# Fitting an antibody around an exposed tryptophan

A tryptophan sits on a helix of our target, a DUF4258 domain-containing protein from unclassified Bacteroidota. Its broad ring offers a binder nonpolar surface in a site rich in glutamates.

The target sequence: MKTTRYFEEERPVKHPEVSREQAAWVAQHFEHQRVQSCGRIRRWAFVEELDHYVRVILLSDGETLHNAFVDSNPEPLR

The starting binder, an antibody Fv: VH: QVQLVESGGGVVQPGRSLRLSCAASGFTFSDHLMHWIRQSPGKGLEWVAIIQPNTDVTYYADSVKGRFTISRDNSKNTLYLQMNSLRAEDTAVYYCAKSPPLGKRSYGGMDVWGQGTTVTVSS VL: DIQMTQSPSTLSTSVGDRVTITCRASQSVASFLAWYQQKPGKAPKLLIYKASTLQSGVPSRFSGSGSGTEFTLTISSLQPDDFATYYCQQIVHGFTFGQGTKLEIK

This is the structural model for those sequences.
């Protein structure tokens, strides 16, 4: 899985609760996805080890992780 | 009674195409992540491709990207692998497999496999 | 890519023995690891997922442990039905299998 500089350098400080491994897993095992107006892709899956949904943000290529964090109040994405 | 049955294997020349099918029964096919995996004496088990149940999102191993296409037809409970530009190194037994359904809190790996179909690419 | 290396490649063993098979990842896969058993002419069968959770119907003599980069599959008292090849698989990104460990009778 490709990653941005933000994902490697800033994300772990801002969102230490989600590991790189969990973020990569969510990106490939997601339950839902939504494309943002900027072309970035949001994906969600439940991570058992965290007992929470995790949101990952990918670049528009669908292959590059940019961000990941616990989504304590996941939106109903229809 | 969960069952996956592959078909469409055979002997083909390099550069030719082949389409594999995987017939599914005994579960709600449309709810499951589906995979193709191959096995050869030289390379062992190699994951090939995955397709998501609710989107057109697919991922491929680098060795097949651009040559192989995974697809599904939920009305026929059938998974497909279109294999183009076949090479000798694509010679293998090809398995389809499922993961547990979406909405499970954990994916438990590939919990059901077919018995495989053999593809031989003669040089 | 995450490389998965199993050891040993072949293990000669006897009924009743305690067997340990090791799987090592080139980078952390957390607990996103599965173990499979394969007999000649058959498809692989899932034994363990999430590193240590037994799949339904798998005998309790099988157990898995580890996280991160090093994992073990243990068979506490080997039975005749357990002579097979065993594979680990990471499911973090890609879906890389180990090269296999063959258990042989001796």
């Amino acid at each position: 899985m490709k990653t941005t500089r933000y994902f490697e350098e800033e994300r772990p400080v801002k969102h230490p609760e989600v590991s790189r491994e969990q973020a990569a897993w969510v990106a490939q095992h997601f339950e839902h996805q939504r494309v943002q107006s900027c072309g970035r892709i949001r994906r969600w899956a439940f991570v058992e080890e965290l007992d929470h949904y995790v949101r990952v943000i990918l670049l528009s290529d669908g292959e590059t992780l940019h961000n990941a964090f616990v989504d304590s109040n996941p939106e109903p994405l229809r | 009674q969960v069952q996956l049955v592959e078909s469409g294997g055979g002997v083909v020349q390099p550069g030719r195409s082949l389409r594999l099918s995987c017939a599914a029964s005994g579960f709600t096919f449309s709810d499951h992540l589906m995979h193709w995996i191959r096995q050869s004496p030289g390379k062992g088990l190699e994951w090939v491709a995955i397709i998501q149940p609710n989107t057109d999102v697919t991922y491929y191993a680098d060795s097949v990207k651009g040559r192989f296409t995974i697809s599904r037809d939920n009305s026929k409970n059938t998974l497909y692998l279109q294999m183009n530009s076949l090479r000798a190194e694509d010679t293998a037994v090809y398995y389809c497999a499922k993961s547990p359904p979406l909405g499970k809190r954990s994916y438990g790996g590939m919990d059901v496999w077919g018995q495989g179909t053999t593809v031989t690419v003669s040089s | 890519d995450i490389q998965m290396t199993q050891s040993p490649s072949t293990l000669s063993t006897s009924v009743g023995d305690r067997v340990t098979i090791t799987c090592r990842a080139s980078q952390s896969v957390a607990s996103f690891l599965a173990w499979y058993q394969q007999k000649p002419g058959k498809a692989p069968k899932l034994l363990i997922y999430k590193a240590s959770t037994l799949q339904s119907g798998v005998p309790s003599r099988f157990s898995g442990s580890g996280s991160g980069t090093e994992f073990t599959l243990t068979i506490s008292s080997l039975q005749p039905d357990d002579f097979a090849t065993y594979y680990c698989q990471q499911i973090v990104h890609g879906f890389t299998f180990g090269q296999g460990t063959k258990l042989e009778i001796k």

All structures and outcomes here are computed predictions, with no experiment behind them. Binder residues carry H: (heavy) or L: (light) and are numbered sequentially along each chain. Target residues, like that tryptophan, Trp25, have no prefix. Each step edits the template, the best design so far.

## The Phe30 edge

Step 1 is H:Asn54Val/H:Val57Ala, both in CDR-H2. In this variant, predicted recognition is poorer than in the template. H:Asn54 only grazes Glu31, while H:Val57 rests against Phe30. Alanine may cover that ring less well, but the variant has no reliable pose to check, and both edits are dropped.

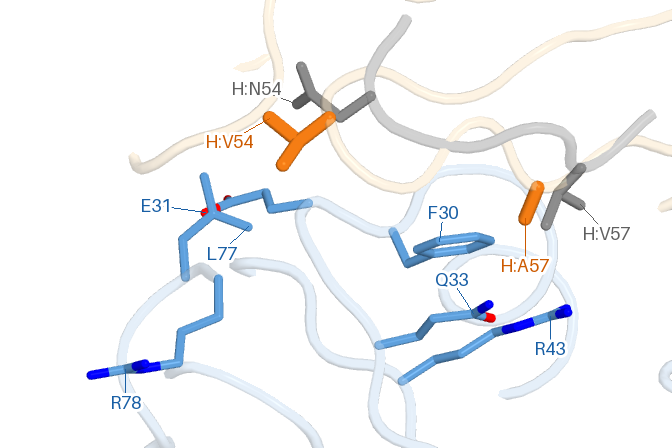
H:Asn54Val/H:Val57Ala near Phe30 and Glu31, with old side chains gray, new ones orange and target residues blue. Each close-up shows one of several predicted models, with close polar atoms joined by dashes; the text goes by what most predictions agree on, which may be fewer bonds.

## From Glu21 to His29, and across to Phe46

With step 2, H:Leu33Met/L:Ser28Asn/L:Gly94Met, binding is expected to increase. In CDR-H1, flexible H:Met33 settles against His29, which leucine hardly reached. In CDR-L1, L:Asn28 keeps the hydrogen bond to Glu21 and adds packing, though L:Ala30 loses its contact there. In CDR-L3, L:Met94 retains the backbone hydrogen bond to Gln28. Closer packing may explain the gain, and all three edits enter the template with shared credit.

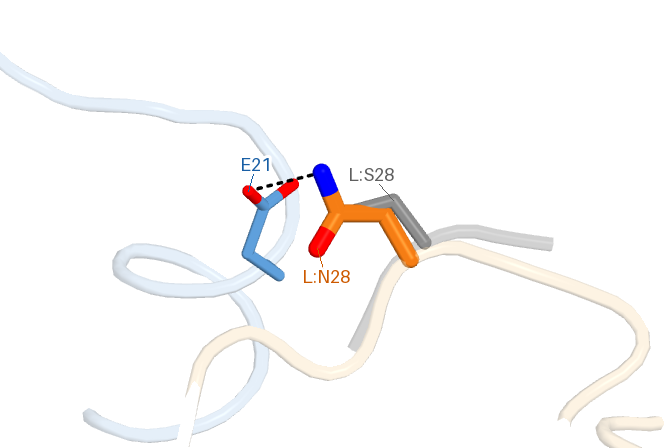
L:Ser28Asn beside Glu21.

Should step 3's H:Lys104Ile/L:Asn28Trp be made, recognition is predicted to deteriorate sharply. H:Lys104 in CDR-H3 lies against Phe46, and L:Asn28 bonds to Glu21. Isoleucine may lack the reach for one job, or tryptophan may be too bulky for the other. No dependable pose emerges, and the template stands.

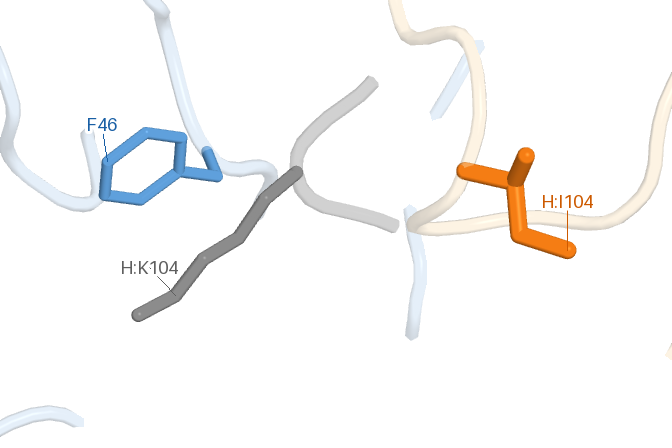
H:Lys104Ile beside Phe46, overlaid on the template's pose.

Step 4, H:Met33His/L:Gln27Glu, is predicted to make the antibody a much weaker binder. A rigid, polar ring replaces the methionine against His29, and a negative charge appears where L:Gln27 skims Arg20. That charge might suit arginine, but the variant cannot be placed reliably, so the cause stays open. Neither edit is kept.

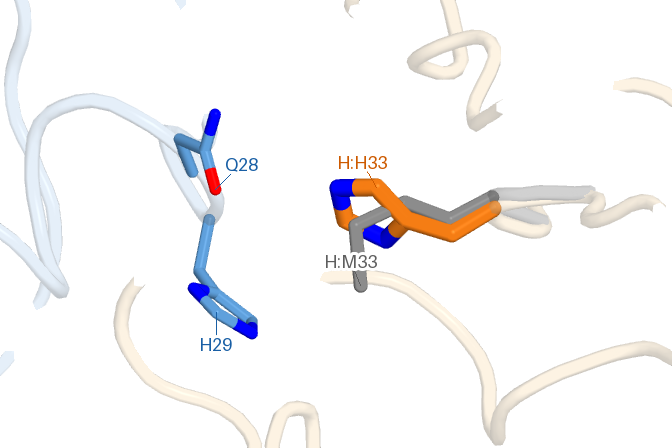
H:Met33His near Gln28 and His29, overlaid on the template's pose.

When step 5's H:Ser106Leu/L:Phe95Met is modeled, the complex is about as stable as before. H:Leu106 loses serine's faint touch on Trp25, and L:Met95 only brushes Gln28 and His29, where phenylalanine pressed against His29. H:Arg105 gains contact with Glu48, while H:Lys104 leaves Phe46 and L:His93 leaves Gln28. The changes seem to cancel, and the template stays.

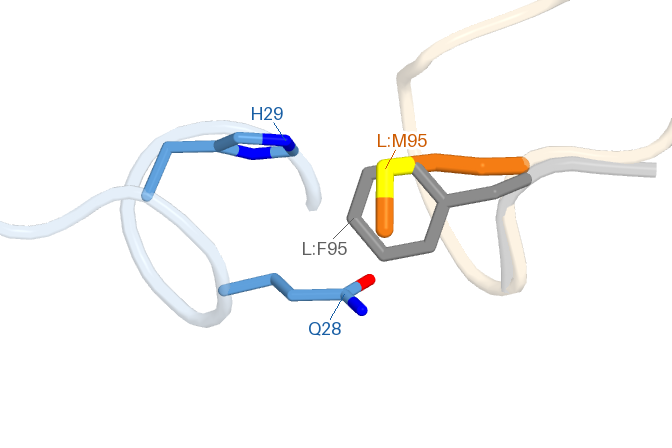
L:Phe95Met beside Gln28 and His29.

## Trp25 and its surroundings

In step 6's H:Met33Leu/H:Tyr107Arg/L:Phe32Leu variant, predicted recognition is far poorer. In the template, H:Tyr107 lies against Trp25, Glu48 and Glu49, hydrogen bonding to Glu49 and the Glu48 backbone. L:Phe32 covers Gln22 and Trp25. Since the starting design tolerates H:Leu33, losing the aromatic rings is the likelier trouble, though no clear pose confirms it. The edits are discarded.

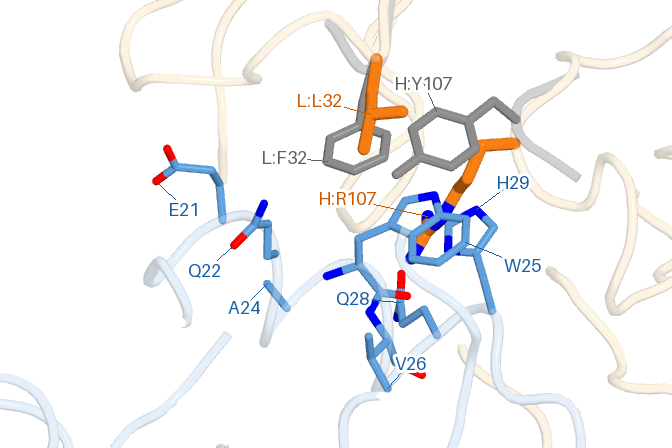
H:Tyr107Arg/L:Phe32Leu around Gln22 and Trp25, overlaid on the template's pose.

With step 7, H:Ser106Ala/L:His93Arg, binding is expected to fall steeply. H:Ser106 has little contact to lose, but L:His93 in CDR-L3 nestles against Met1 and Gln28 and hydrogen bonds to the Met1 backbone. A long, charged arginine may fit poorly there. The pose is uncertain, and the template is unchanged.

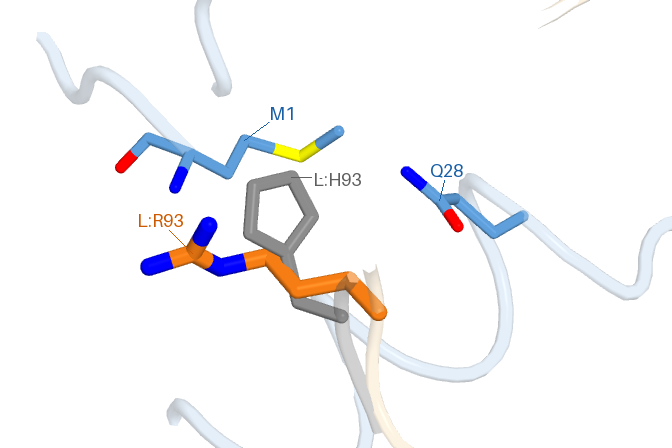
L:His93Arg near Met1 and Gln28.

Should step 8's H:Leu102Gln/L:Ile91Tyr be made, modeled recognition deteriorates greatly. H:Leu102 supplies nonpolar contact with His29 and Glu31, and the L:Ile91 backbone hydrogen bonds to His29. Added polarity at the first position or bulk at the second could upset this arrangement. No trustworthy pose distinguishes the two, and neither edit stays.

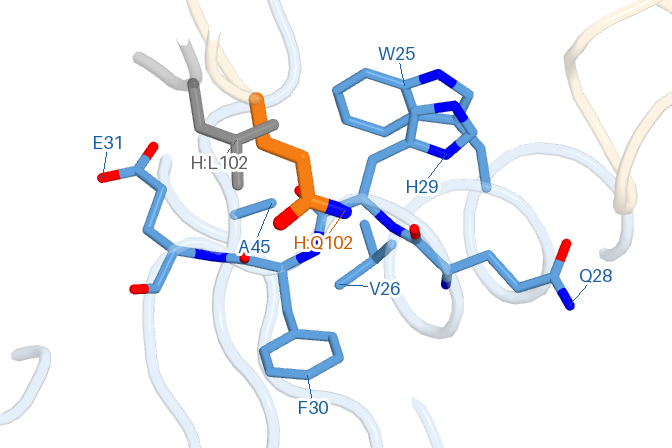
H:Leu102Gln near His29, Phe30 and Glu31, overlaid on the template's pose.

Step 9, H:Met33Leu/L:Phe32Arg, leaves the antibody much less potent in predicted binding. It gives up both the methionine against His29 and the ring against Gln22 and Trp25, and no convincing pose remains. Despite the nearby glutamates, a positive charge seems a poor substitute for that ring. The template holds.

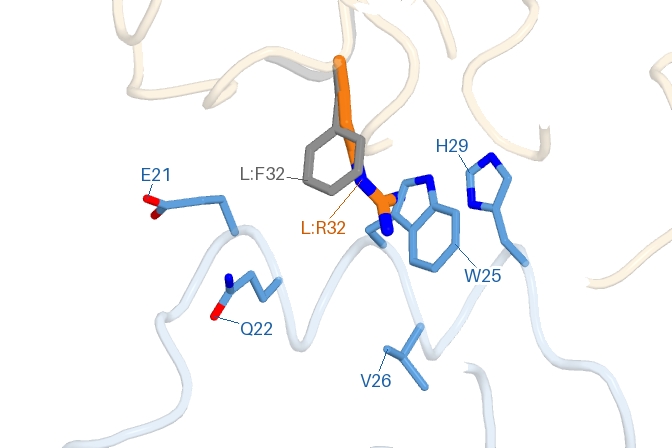
L:Phe32Arg near Glu21, Gln22 and Trp25, overlaid on the template's pose.

When step 10's H:Leu102Val/H:Tyr107Gly/L:Phe32Arg is modeled, the complex is strongly destabilized. Valine shortens the side chain meeting His29 and Glu31, and Trp25 again loses both aromatic partners. That echoes step 6, but without a settled pose the blame cannot be divided. All three edits are dropped.

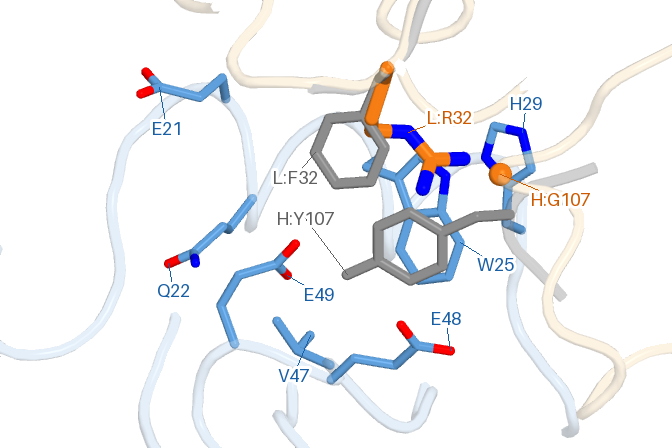
H:Tyr107Gly/L:Phe32Arg around Trp25, Glu48 and Glu49, overlaid on the template's pose.

## The two ends of the helix

In step 11's H:Gln52Lys/L:Gln27Trp variant, computed recognition is much poorer. H:Gln52 in CDR-H2 hydrogen bonds to the Gln28 backbone and leans on Phe30, a pairing lysine may not reproduce. Tryptophan also adds bulk near Arg20. The variant finds no reliable pose and is set aside.

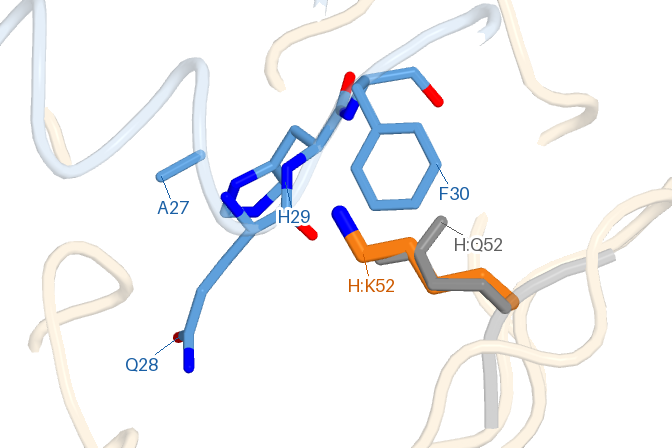
H:Gln52Lys near Gln28 and Phe30, overlaid on the template's pose.

With step 12, H:Val57Ile/L:Ala30Tyr, binding is expected to decrease greatly. H:Val57 already meets Phe30, while L:Ala30 just reaches Glu21. Both side chains grow, so crowding is plausible, although the pose is too uncertain to show it. Neither edit is retained.

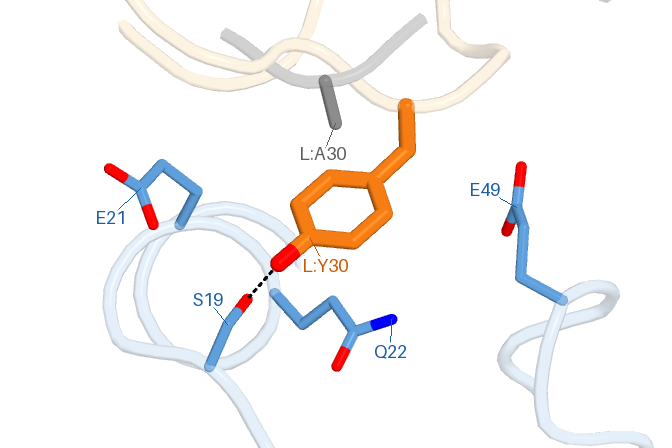
L:Ala30Tyr near Glu21 and Gln22.

Should step 13's L:Asn28Ser/L:Phe32Tyr be made, recognition is predicted to improve. The restored serine keeps asparagine's hydrogen bond and packing with Glu21. Tyrosine, unlike the earlier leucine and arginine, preserves a ring against Gln22 and Trp25. L:Ala30 regains contact with Glu21 as L:Val92 loses it. These similar contacts do not clearly explain the gain, but both edits join the template.

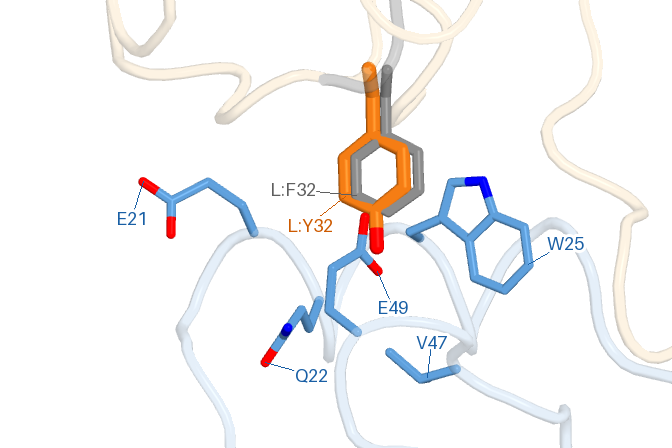
L:Phe32Tyr beside Gln22 and Trp25.

Step 14, H:Leu102Glu/H:Tyr107Phe/L:Gln27Ala, is predicted to weaken binding severely. In this template, H:Tyr107 only skims Trp25 and L:Gln27 has no lasting contact. Suspicion therefore falls on replacing H:Leu102, which touches His29 and Glu31, with a charge that could repel Glu31. No firm pose tests that idea, and the edits are dropped.

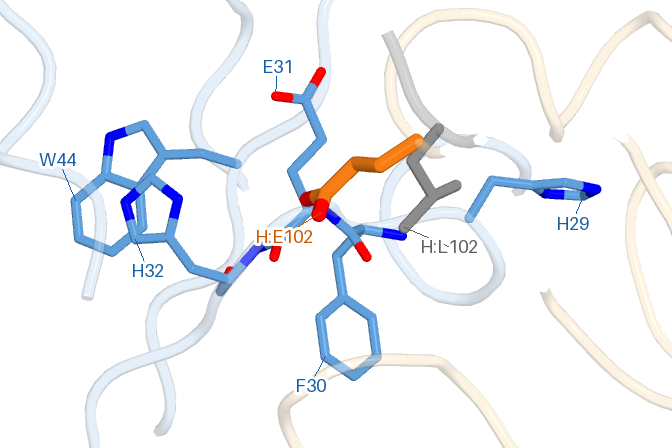
H:Leu102Glu near His29 and Glu31, overlaid on the template's pose.

## The helix face along Ala24 and Trp25

When step 15's L:Val92Met is modeled, the complex is greatly stabilized. Valine at this CDR-L3 position rests on Ala24, whereas methionine spans both Ala24 and Glu21. Its longer, flexible chain probably follows the helix surface more closely. Made alone, this edit earns the credit and enters the template.

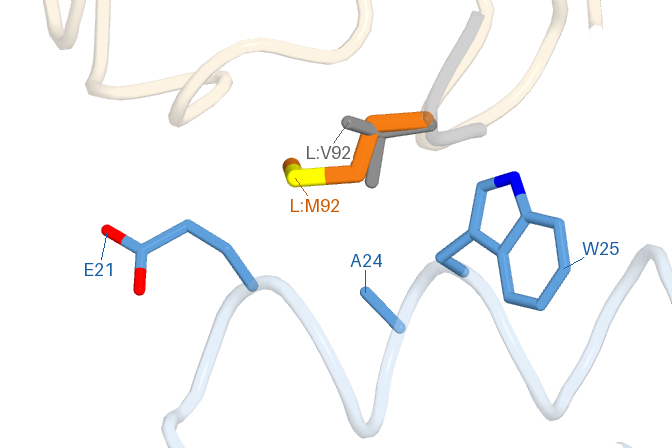
L:Val92Met beside Glu21, Ala24 and Trp25.

In step 16's H:Ile50Thr/H:Ser106Tyr variant, predicted recognition improves. H:Thr50 gives up a marginal touch on Gln28. Where serine hardly reached Trp25, H:Tyr106 lies against both Trp25 and His29 and hydrogen bonds to His29.

The neighbors adjust. H:Tyr59 trades hydrogen bonds with Arg43 and the Gly62 backbone for one with the Gln28 backbone. L:Ile91 bonds to Gln28 through its own backbone and gains packing against His29 as H:Met33 loses it. The new ring is a plausible source of the gain, but it is not tested alone. Both edits are kept.

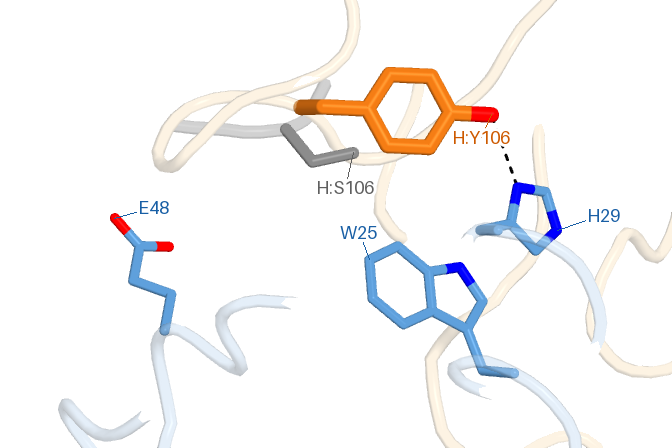
H:Ser106Tyr near Trp25, His29 and Glu48.

## The whole interface

Step 16 gives the best design, with predicted binding far better than at the start. It carries H:Leu33Met/H:Ile50Thr/H:Ser106Tyr and L:Phe32Tyr/L:Val92Met/L:Gly94Met.

Its sequence: VH: QVQLVESGGGVVQPGRSLRLSCAASGFTFSDHMMHWIRQSPGKGLEWVATIQPNTDVTYYADSVKGRFTISRDNSKNTLYLQMNSLRAEDTAVYYCAKSPPLGKRYYGGMDVWGQGTTVTVSS VL: DIQMTQSPSTLSTSVGDRVTITCRASQSVASYLAWYQQKPGKAPKLLIYKASTLQSGVPSRFSGSGSGTEFTLTISSLQPDDFATYYCQQIMHMFTFGQGTKLEIK

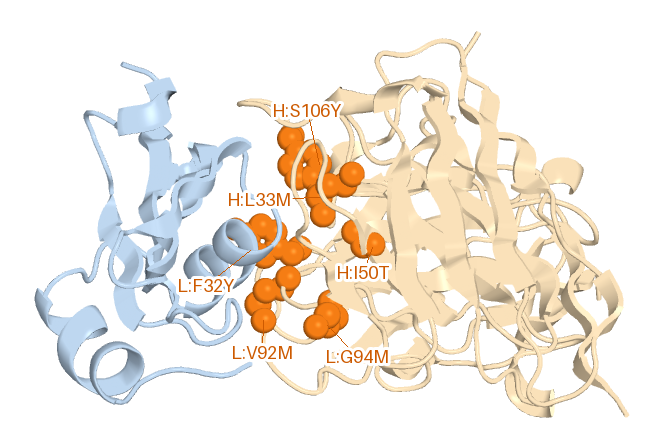
The final complex, with the target pale blue, the binder pale orange and side chains that differ from the start as orange spheres.

The predictions favor aromatic rings against Trp25, supplied by L:Tyr32 and H:Tyr106, and a long, flexible nonpolar side chain, L:Met92, across Glu21 and Ala24. Serine or asparagine at L:28 can hydrogen bond to Glu21.

Gln28 and His29 anchor hydrogen bonds from H:Gln52, H:Tyr59, H:Tyr106 and the CDR-L3 backbone. Beyond them, the favored designs keep modest nonpolar side chains, H:Val57 on Phe30 and H:Leu102 on Glu31. L:His93 meets Met1, H:Lys104 lies against Phe46 and Tyr53, and Glu48 takes a hydrogen bond from H:Tyr107 and a salt bridge from L:Lys50.

The cautions are less certain, because they all come from combined edits. The predictions disfavor losing the ring at L:32, making H:102 polar or shorter, placing bulky aromatics at L:28 or L:30, and trading established contacts for positive charge, even beside so many glutamates.